How a small helical protein grips a mixed patch of NBP35

How does a small protein hold a surface that is greasy in one place and charged a few steps away? The target here is NBP35, a cytosolic iron-sulfur cluster assembly factor from flowering plants. The patch in question combines a nonpolar strand edge with loops that carry acids, amides and a histidine. A binder must bury carbon against the first and still satisfy the polar groups of the second.

Target sequence: MENGNHDIPENANEHCPGPQSEEAGKADACAGCPNQQICATAPTGPDPDMVTIAERMAAIKHKILVLSGKGGVGKSTFSAQLSFALAEMNYQVGLLDIDICGPSIPKMLGLEGQDIHQSNLGWSPVYVESNLGVMSIGFMLPHPDEAVIWRGPRKNGLIKQFLKDVDWGELDYLVVDAPPGTSDEHISIVQFLQATGIDGAIIVTTPQQVSLIDVRKEISFCKKVGIRVLGVVENMSGMWQSISDFRFVKSNETGDENDVTEWALSYIRSNAPELLSVIACSEVFDSSGGGAAKMCTEMGVPFLGKVPLDPHLCRAAEEGRSCFADKKCTVSAPALRQIIQKLISLGQQIFEG

The starting binder has 81 residues, and two of its helices, the third and fourth, face the target.

Starting binder sequence: MSLEELFEELKNLFRYLRENVPEEYSPLFEEGEEELDKGFSFDEFDRWYEVASSYPELRRSAYRLKRLYHFYKYLKKRRRR

Folding the sequences together gives this model.
Amino acid sequence: MENGNHDIPENANEHCPGPQSEEAGKADACAGCPNQQICATAPTGPDPDMVTIAERMAAIKHKILVLSGKGGVGKSTFSAQLSFALAEMNYQVGLLDIDICGPSIPKMLGLEGQDIHQSNLGWSPVYVESNLGVMSIGFMLPHPDEAVIWRGPRKNGLIKQFLKDVDWGELDYLVVDAPPGTSDEHISIVQFLQATGIDGAIIVTTPQQVSLIDVRKEISFCKKVGIRVLGVVENMSGMWQSISDFRFVKSNETGDENDVTEWALSYIRSNAPELLSVIACSEVFDSSGGGAAKMCTEMGVPFLGKVPLDPHLCRAAEEGRSCFADKKCTVSAPALRQIIQKLISLGQQIFEG
Amino acid sequence: MSLEELFEELKNLFRYLRENVPEEYSPLFEEGEEELDKGFSFDEFDRWYEVASSYPELRRSAYRLKRLYHFYKYLKKRRRR
């Protein structure tokens, strides 16, 4: 919070004691002020909700914010898989989905239509592992298909309510899946979350230049508001898939397509069986400009690694499962594990010494 | 953790809480053990959680009770699908 003089309205009298003062609206200097009646009746002192929020947050050792410059980069998939990985490492983990514009966590975890359970001690997360609780703003939506337009004050009120009312208990990590983008509304949400004690942010991107431009803005914003950038993850960084997982088609000159998968795999099996153990790689987005790694070097933030496009990861996420427990995630799970190991190692240097 | 292992863990936790809450609350947790497989309303479960969490020495056990019970309910719901 800036000093109290910056909170004084422009139309206030010259010697205004400030709207947070016990003398607001009651001091001699308030006589004739256009705001006198509002100030005299407004609550003074700290926001009581912020006291409750501070008590909840004090029981959480680390709060990690997951950001992206735009939608469609796989931010929520990463948030979920990060949470599963931390839980597999036996941390107590909460996953908070506040992506107001399109909460995808309920769909990914098979929790669509979940009602929020409330006790005298607050809202209870849904536990998808014994040590992974999930709470989503999507649980408040009246219908899964209904678009809801949230105004800035309503958005902040909902986020404050989720920070105040969720009974997480003691957590090692709270992973916060934030709305995508760099708009003024996004900035307000991020600034509010910083005031509640965010330990750092992970930014999810793709190799595309248009995505990296937005990530540069997001990094700059984090630095300005004092959020440490724990690092950047480059998602959708190539298609990496076993040859045996492909379907093969042959097109003729008229565009008709024939499925030749059995023929192709049988031919490989007979003539070059060693190819069945080969991973085929294809660039999905052009990264000839150095991708996120070069950007991280230029911006002075850690590069955590690359995650390839992997259909097995997508399927695991759609089924609400950890890719680390899925033996078919032979490409994406090791990539994510390396990223998470690097994150934990950096966290030990930064947070724990 | 299998559903059967989770159910045994919950039973052990109710037994632990029964032995460590003041004596007037001990029967409450014994009843919980018997009814666990049938599934309690959240209101009834909340009573046990709120009692246990009101004692600082039991608060971590109360948190664990809440996590395991909600996870048990999640797993039972998922198996019906």

Structures and outcomes alike are computed: the verdicts below rest on how favorable each modelled interface looks, not on any measurement, and whether any of these designs really binds is unknown. Each mutant is compared with the working design, the best one so far, which at first is the starting binder.

What happens if three polar side chains are altered together: glycine in place of Asp46, aspartate in place of Glu50, and lysine in place of Arg67? On helix 3, Asp46 hydrogen-bonds to target His117 and touches Ser119, while Glu50 hydrogen-bonds to Asn120 and rests on Leu121. On helix 4, Arg67 bonds to Gln92 and to the backbone of Ser130.

Prediction: the mutant is predicted to bind far worse, and the working design stands. Gly46 hardly reaches His117, Asp50 keeps only its bond to the backbone of Asn120, and Lys67 loses Ser130. Shorter or missing side chains probably explain the lost contacts, but the three changes cannot be separated.

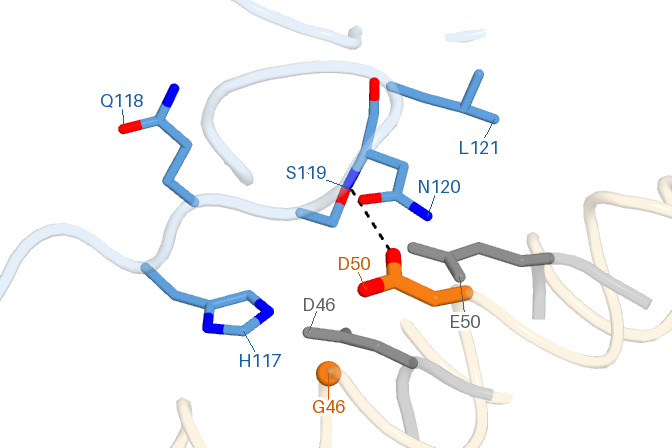
Glycine in place of Asp46 and aspartate in place of Glu50 (old side chains gray, new ones orange), near target residues His117, Ser119, Asn120 and Leu121 (blue). Dashes in these pictures mark polar contacts in a single prediction; the text goes by what most predictions agree on, which may be fewer bonds.

Can aliphatic side chains take over here? This mutant has isoleucine in place of Phe42, methionine in place of Arg67 and isoleucine in place of Phe71. Phe42 lies against His117, Arg67 holds Gln92 and Ser130, and Phe71 covers Tyr127, Val128, Glu129 and Ser130.

Prediction: predicted affinity decreases by a large margin, so the working design is kept. The model does not settle on a trustworthy placement for the mutant, which leaves no new contacts to read. Losing the charge of Arg67 and two aromatic rings may all contribute; nothing here says which matters most.

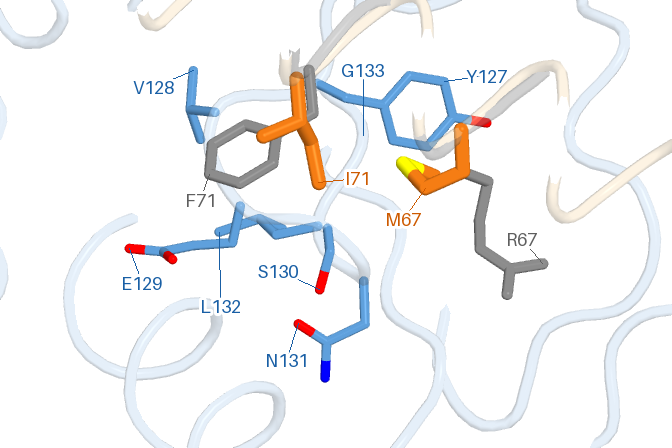
Methionine in place of Arg67 and isoleucine in place of Phe71, near target residues Tyr127, Val128, Glu129 and Ser130.

What does one nonpolar change do at the helix 3 acid? Here leucine takes the place of Asp46, the residue that bonds to His117 and touches Ser119.

Prediction: this mutant is predicted to bind worse, and the working design does not change. Leu46 only grazes Gln118, and nearby Glu50 loses its contact with Leu121 and one of its bonds to Asn120. A likely reason is that leucine cannot hydrogen-bond to the histidine.

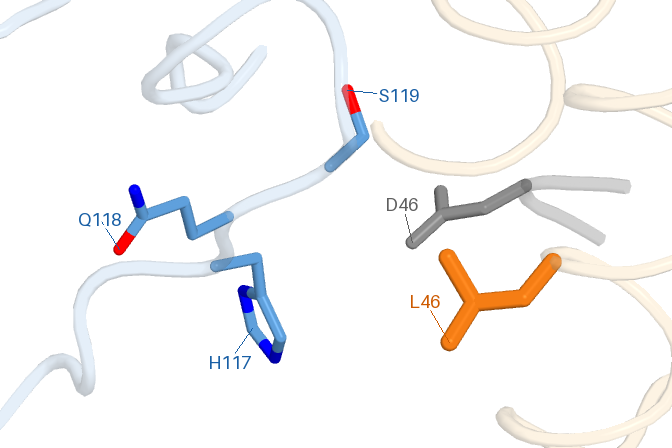
Leucine in place of Asp46, near target residues His117, Gln118 and Ser119.

Further along helix 4, does Tyr74 need its ring and hydroxyl? It packs against Leu111 and Val128, and the mutant has leucine in place of Tyr74.

Prediction: the mutant is predicted to bind better and becomes the working design. Leu74 touches the same two target residues, so its own contacts do not explain the gain. Nearby, Arg78 trades a bond to the backbone of Glu319 for one to the backbone of Leu109, which may or may not be the cause.

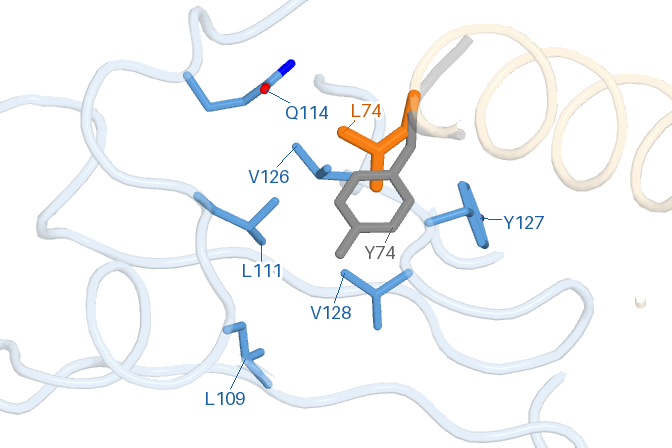
Leucine in place of Tyr74, near target residues Leu109, Leu111, Tyr127 and Val128.

Could position 70 do more with a larger aromatic? His70 on helix 4 packs on Tyr127 in the working design, and the change is tyrosine in place of His70.

Prediction: predicted affinity decreases, and the working design is retained. Yet Tyr70 gains contacts, reaching His117 and Ser124 as well as Tyr127 and hydrogen-bonding to Ser124. The contacts do not explain this result.

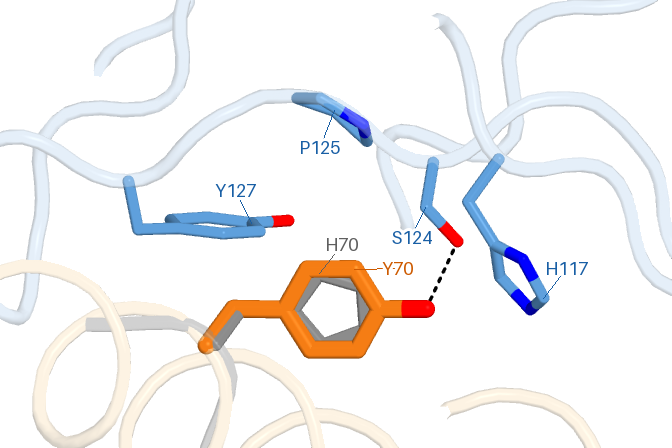
Tyrosine in place of His70, near target residues His117, Ser124 and Tyr127.

Is a charge tolerated at position 68? Leu68, also on helix 4, packs on Ser130; the mutant carries lysine in place of Leu68.

Prediction: it is predicted to bind worse, so the working design carries on unchanged. Lys68 keeps only a marginal contact with Ser130, and neighboring Lys66 lets go of Tyr127. Putting a charge where a nonpolar side chain sat is a plausible cause.

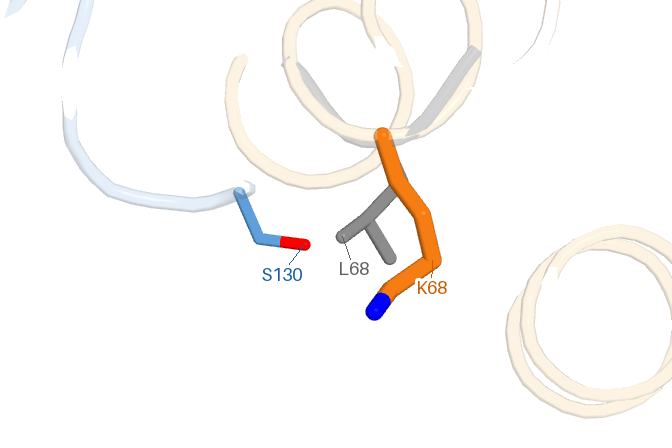
Lysine in place of Leu68, near target residue Ser130.

And if a charge is reversed? Lys66 forms a salt bridge with Asp167, bonds to that residue's backbone and lies along Tyr127. The change is glutamate in place of Lys66.

Prediction: predicted affinity drops sharply, and the mutant is set aside. No dependable binding arrangement emerges from the model. The likely reason is plain electrostatics: a negative side chain would face the negative Asp167.

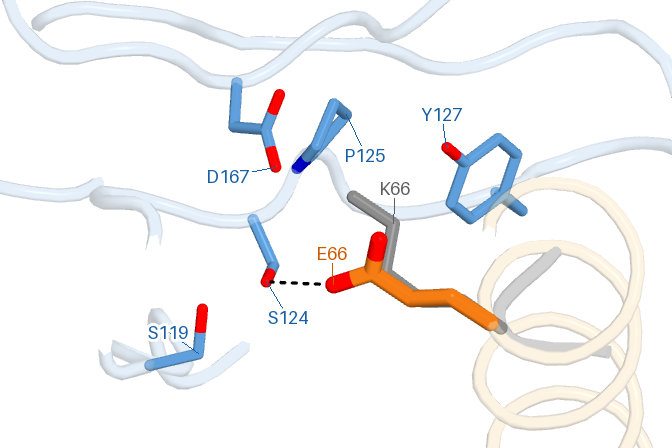
Glutamate in place of Lys66, near target residues Ser124, Tyr127 and Asp167.

Does the same reversal matter one residue along? Arg67 bonds to Gln92 and to the backbone of Ser130, and also packs on Tyr127. This mutant has aspartate in place of Arg67.

Prediction: the mutant is predicted to bind far worse, leaving the working design in place. Asp67 still bonds to Gln92 and adds a bond to Tyr127, but its link to Ser130 is gone, and Lys66 loses its salt bridge with Asp167. Probably a shorter side chain of opposite charge cannot do the arginine's work.

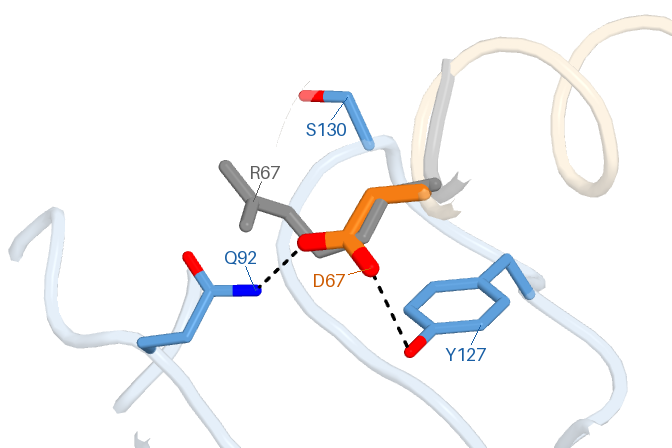
Aspartate in place of Arg67, near target residues Gln92, Tyr127 and Ser130.

What if three helix 4 positions change at once: glutamine in place of Arg60, phenylalanine in place of Leu74, and leucine in place of Arg78? Arg60 makes a salt bridge with Glu170, Leu74 packs on Leu111 and Val128, and Arg78 bonds to the backbone of Leu109.

Prediction: a large loss of predicted affinity, and no change to the working design. Phe74 keeps both contacts of the leucine, whereas Gln60 barely meets Glu170 and Leu78 has no lasting contact. Losing two positive charges is a likely factor, though the phenylalanine is not cleared.

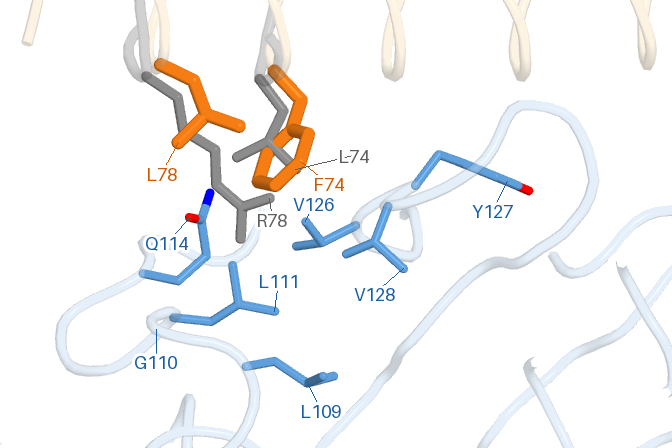
Phenylalanine in place of Leu74 and leucine in place of Arg78, near target residues Leu109, Leu111 and Val128.

How much side chain does position 74 need at all? Leu74 touches Leu111 and Val128, and the mutant has alanine in place of Leu74.

Prediction: predicted affinity is about the same, so the working design stays. Ala74 gives up both packing contacts, while its backbone hydrogen-bonds to Gln114. Nearby, Lys77 picks up a bond to the backbone of Gly113. These new bonds may offset the lost packing.

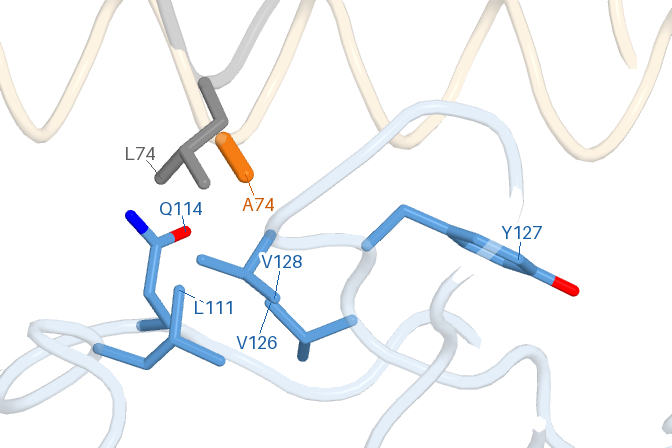
Alanine in place of Leu74, near target residues Leu111, Gln114 and Val128.

What about proline in place of Asp46, where the aspartate bonds to His117 and packs on Ser119?

Prediction: the mutant is predicted to bind worse, and the working design remains. Pro46 has only slight contact with Gln118 and Ser119, and Glu50 loses one bond to Asn120. As with leucine, the side chain probably fails because it cannot hydrogen-bond to His117.

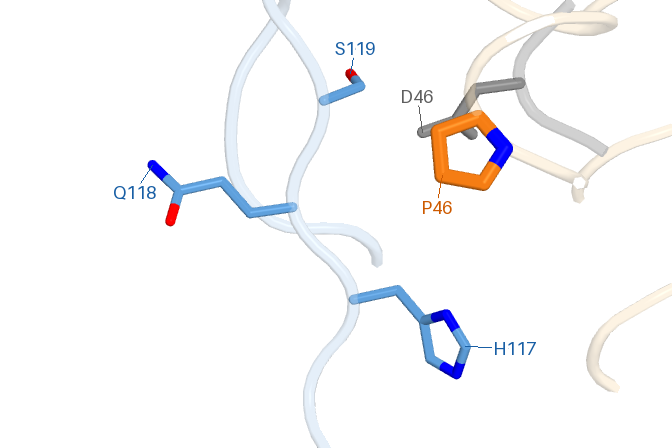
Proline in place of Asp46, near target residues His117, Gln118 and Ser119.

Can the cluster around Asp167 be rewritten? The changes are phenylalanine in place of Tyr49, serine in place of Lys66 and glutamate in place of Leu68. Tyr49 packs on Leu121 and bonds to Asp167, Lys66 pairs with Asp167, and Leu68 rests on Ser130.

Prediction: this mutant is predicted to bind worse and goes no further. Phe49 keeps Leu121 but not Asp167, Ser66 makes no steady contact, and Glu68 only brushes Ser130. Asp167 has probably lost its polar partners, though the share of each change is unknown.

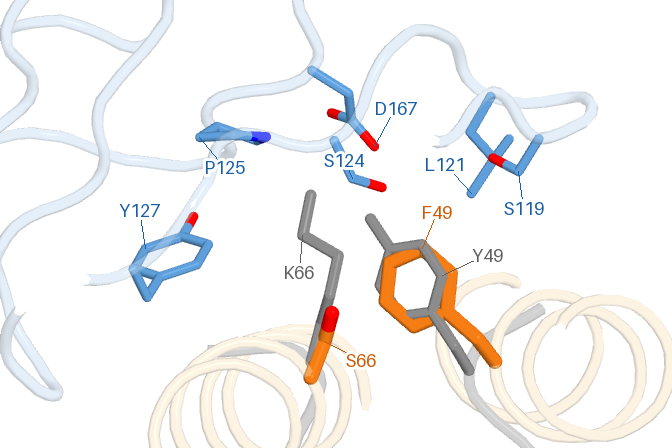
Phenylalanine in place of Tyr49 and serine in place of Lys66, near target residues Leu121, Tyr127 and Asp167.

Does tyrosine at position 70 fare differently in company? This mutant joins tyrosine in place of His70 with leucine in place of Phe42 and histidine in place of Ser53. Phe42 packs on His117, Ser53 scarcely meets Leu121, and His70 packs on Tyr127.

Prediction: the mutant is predicted to bind better and is the new working design. Leu42 still packs on His117, His53 now packs on Leu121, and Tyr70 bonds to both His117 and Ser124. Lys66 shifts toward Ser124. Since tyrosine 70 alone was predicted to be worse, the gain depends on one or both partners, but which is unresolved.

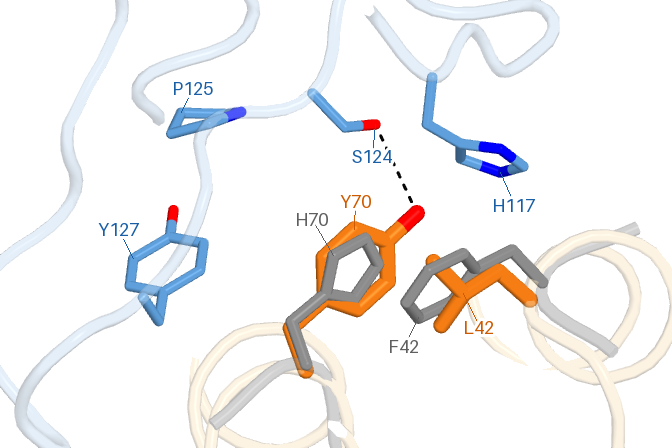
Tyrosine in place of His70 and leucine in place of Phe42, near target residues His117, Ser124 and Tyr127.

How much do small adjustments matter now? Isoleucine replaces Leu42, glutamate replaces Asp46 and alanine replaces Arg60. Leu42 packs on His117, Asp46 bonds to His117 and touches Ser119, and Arg60 pairs with Glu170.

Prediction: predicted affinity decreases greatly, and the working design is kept. Ile42 still meets His117; Glu46 keeps Ser119 but loses the bond to His117; Ala60 touches nothing steadily. The missing salt bridge with Glu170 is a likely contributor, not a proven one.

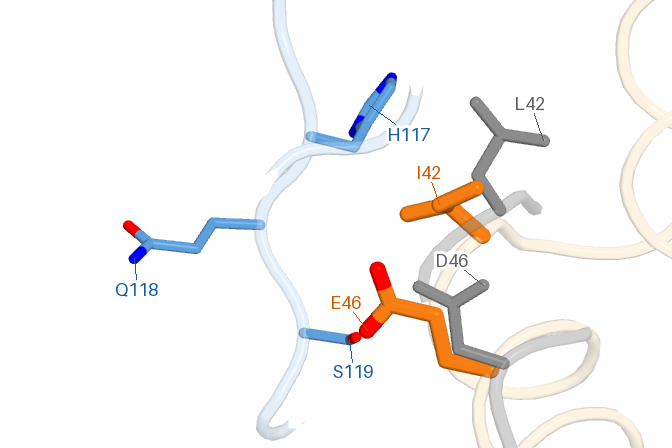
Isoleucine in place of Leu42 and glutamate in place of Asp46, near target residues His117 and Ser119.

Can three side chains be trimmed together: alanine in place of Asp46, leucine in place of Phe71 and alanine in place of Arg79? Asp46 bonds to His117, Phe71 covers Tyr127 through Ser130, and Arg79 has no steady contact.

Prediction: the mutant is predicted to bind worse, so the working design survives. Leu71 reaches the same residues as the phenylalanine, and position 79 stays free of the target. Ala46 scarcely touches Gln118 and Ser119, so the lost hydrogen bond to His117 is the likeliest reason.

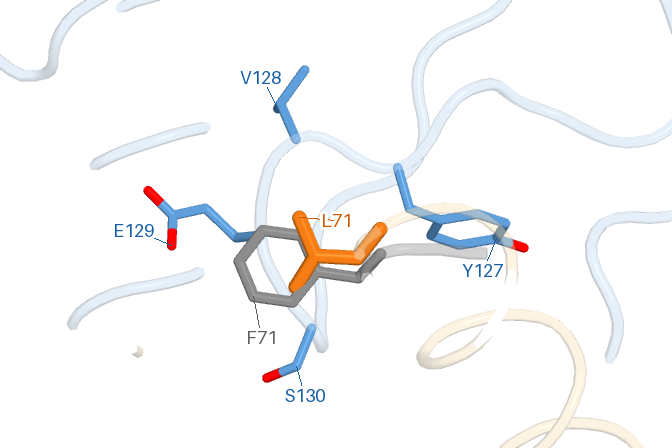
Leucine in place of Phe71, near target residues Tyr127, Val128, Glu129 and Ser130.

The best design overall is therefore the one with leucine 42, histidine 53, tyrosine 70 and leucine 74. It is predicted to bind far better than the starting binder.

Final binder sequence: MSLEELFEELKNLFRYLRENVPEEYSPLFEEGEEELDKGFSLDEFDRWYEVAHSYPELRRSAYRLKRLYYFYKLLKKRRRR

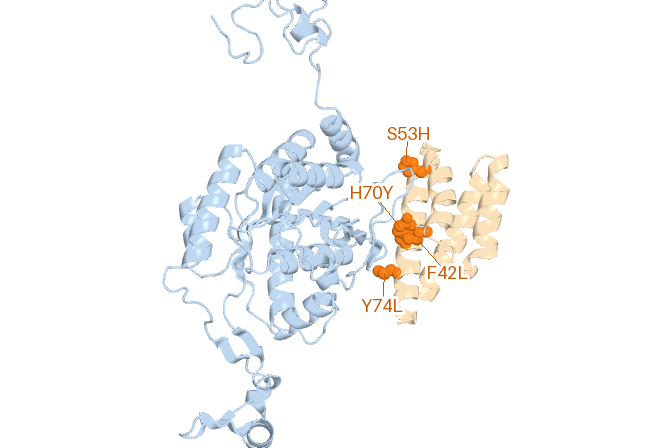
The whole final complex, with the target in pale blue, the binder in pale orange, and the side chains that differ from the start as orange spheres.

What, then, does this target want from a binder? The predictions favor an acid of aspartate's size at position 46, facing His117: leucine and proline each did worse alone, and glycine, glutamate and alanine did worse in company. They favor positive charge at 66, near Asp167, and arginine at 67, for Gln92 and Ser130; reversing either charge alone was predicted to be very costly. Position 68 favors nonpolar leucine over lysine.

Other lessons are less certain, because the changes came in groups. Keeping Arg60 opposite Glu170, Glu50 at Asn120, Tyr49 by Asp167 and Phe71 along the strand edge looks prudent. Position 74 is forgiving: leucine was predicted to beat tyrosine, and alanine to match leucine. Position 70 depends on its surroundings, since tyrosine helped only alongside leucine 42 and histidine 53. What the predictions advise against is placing negative charge near Asp167, giving up the polar contact with His117, or judging a change by its number of contacts alone.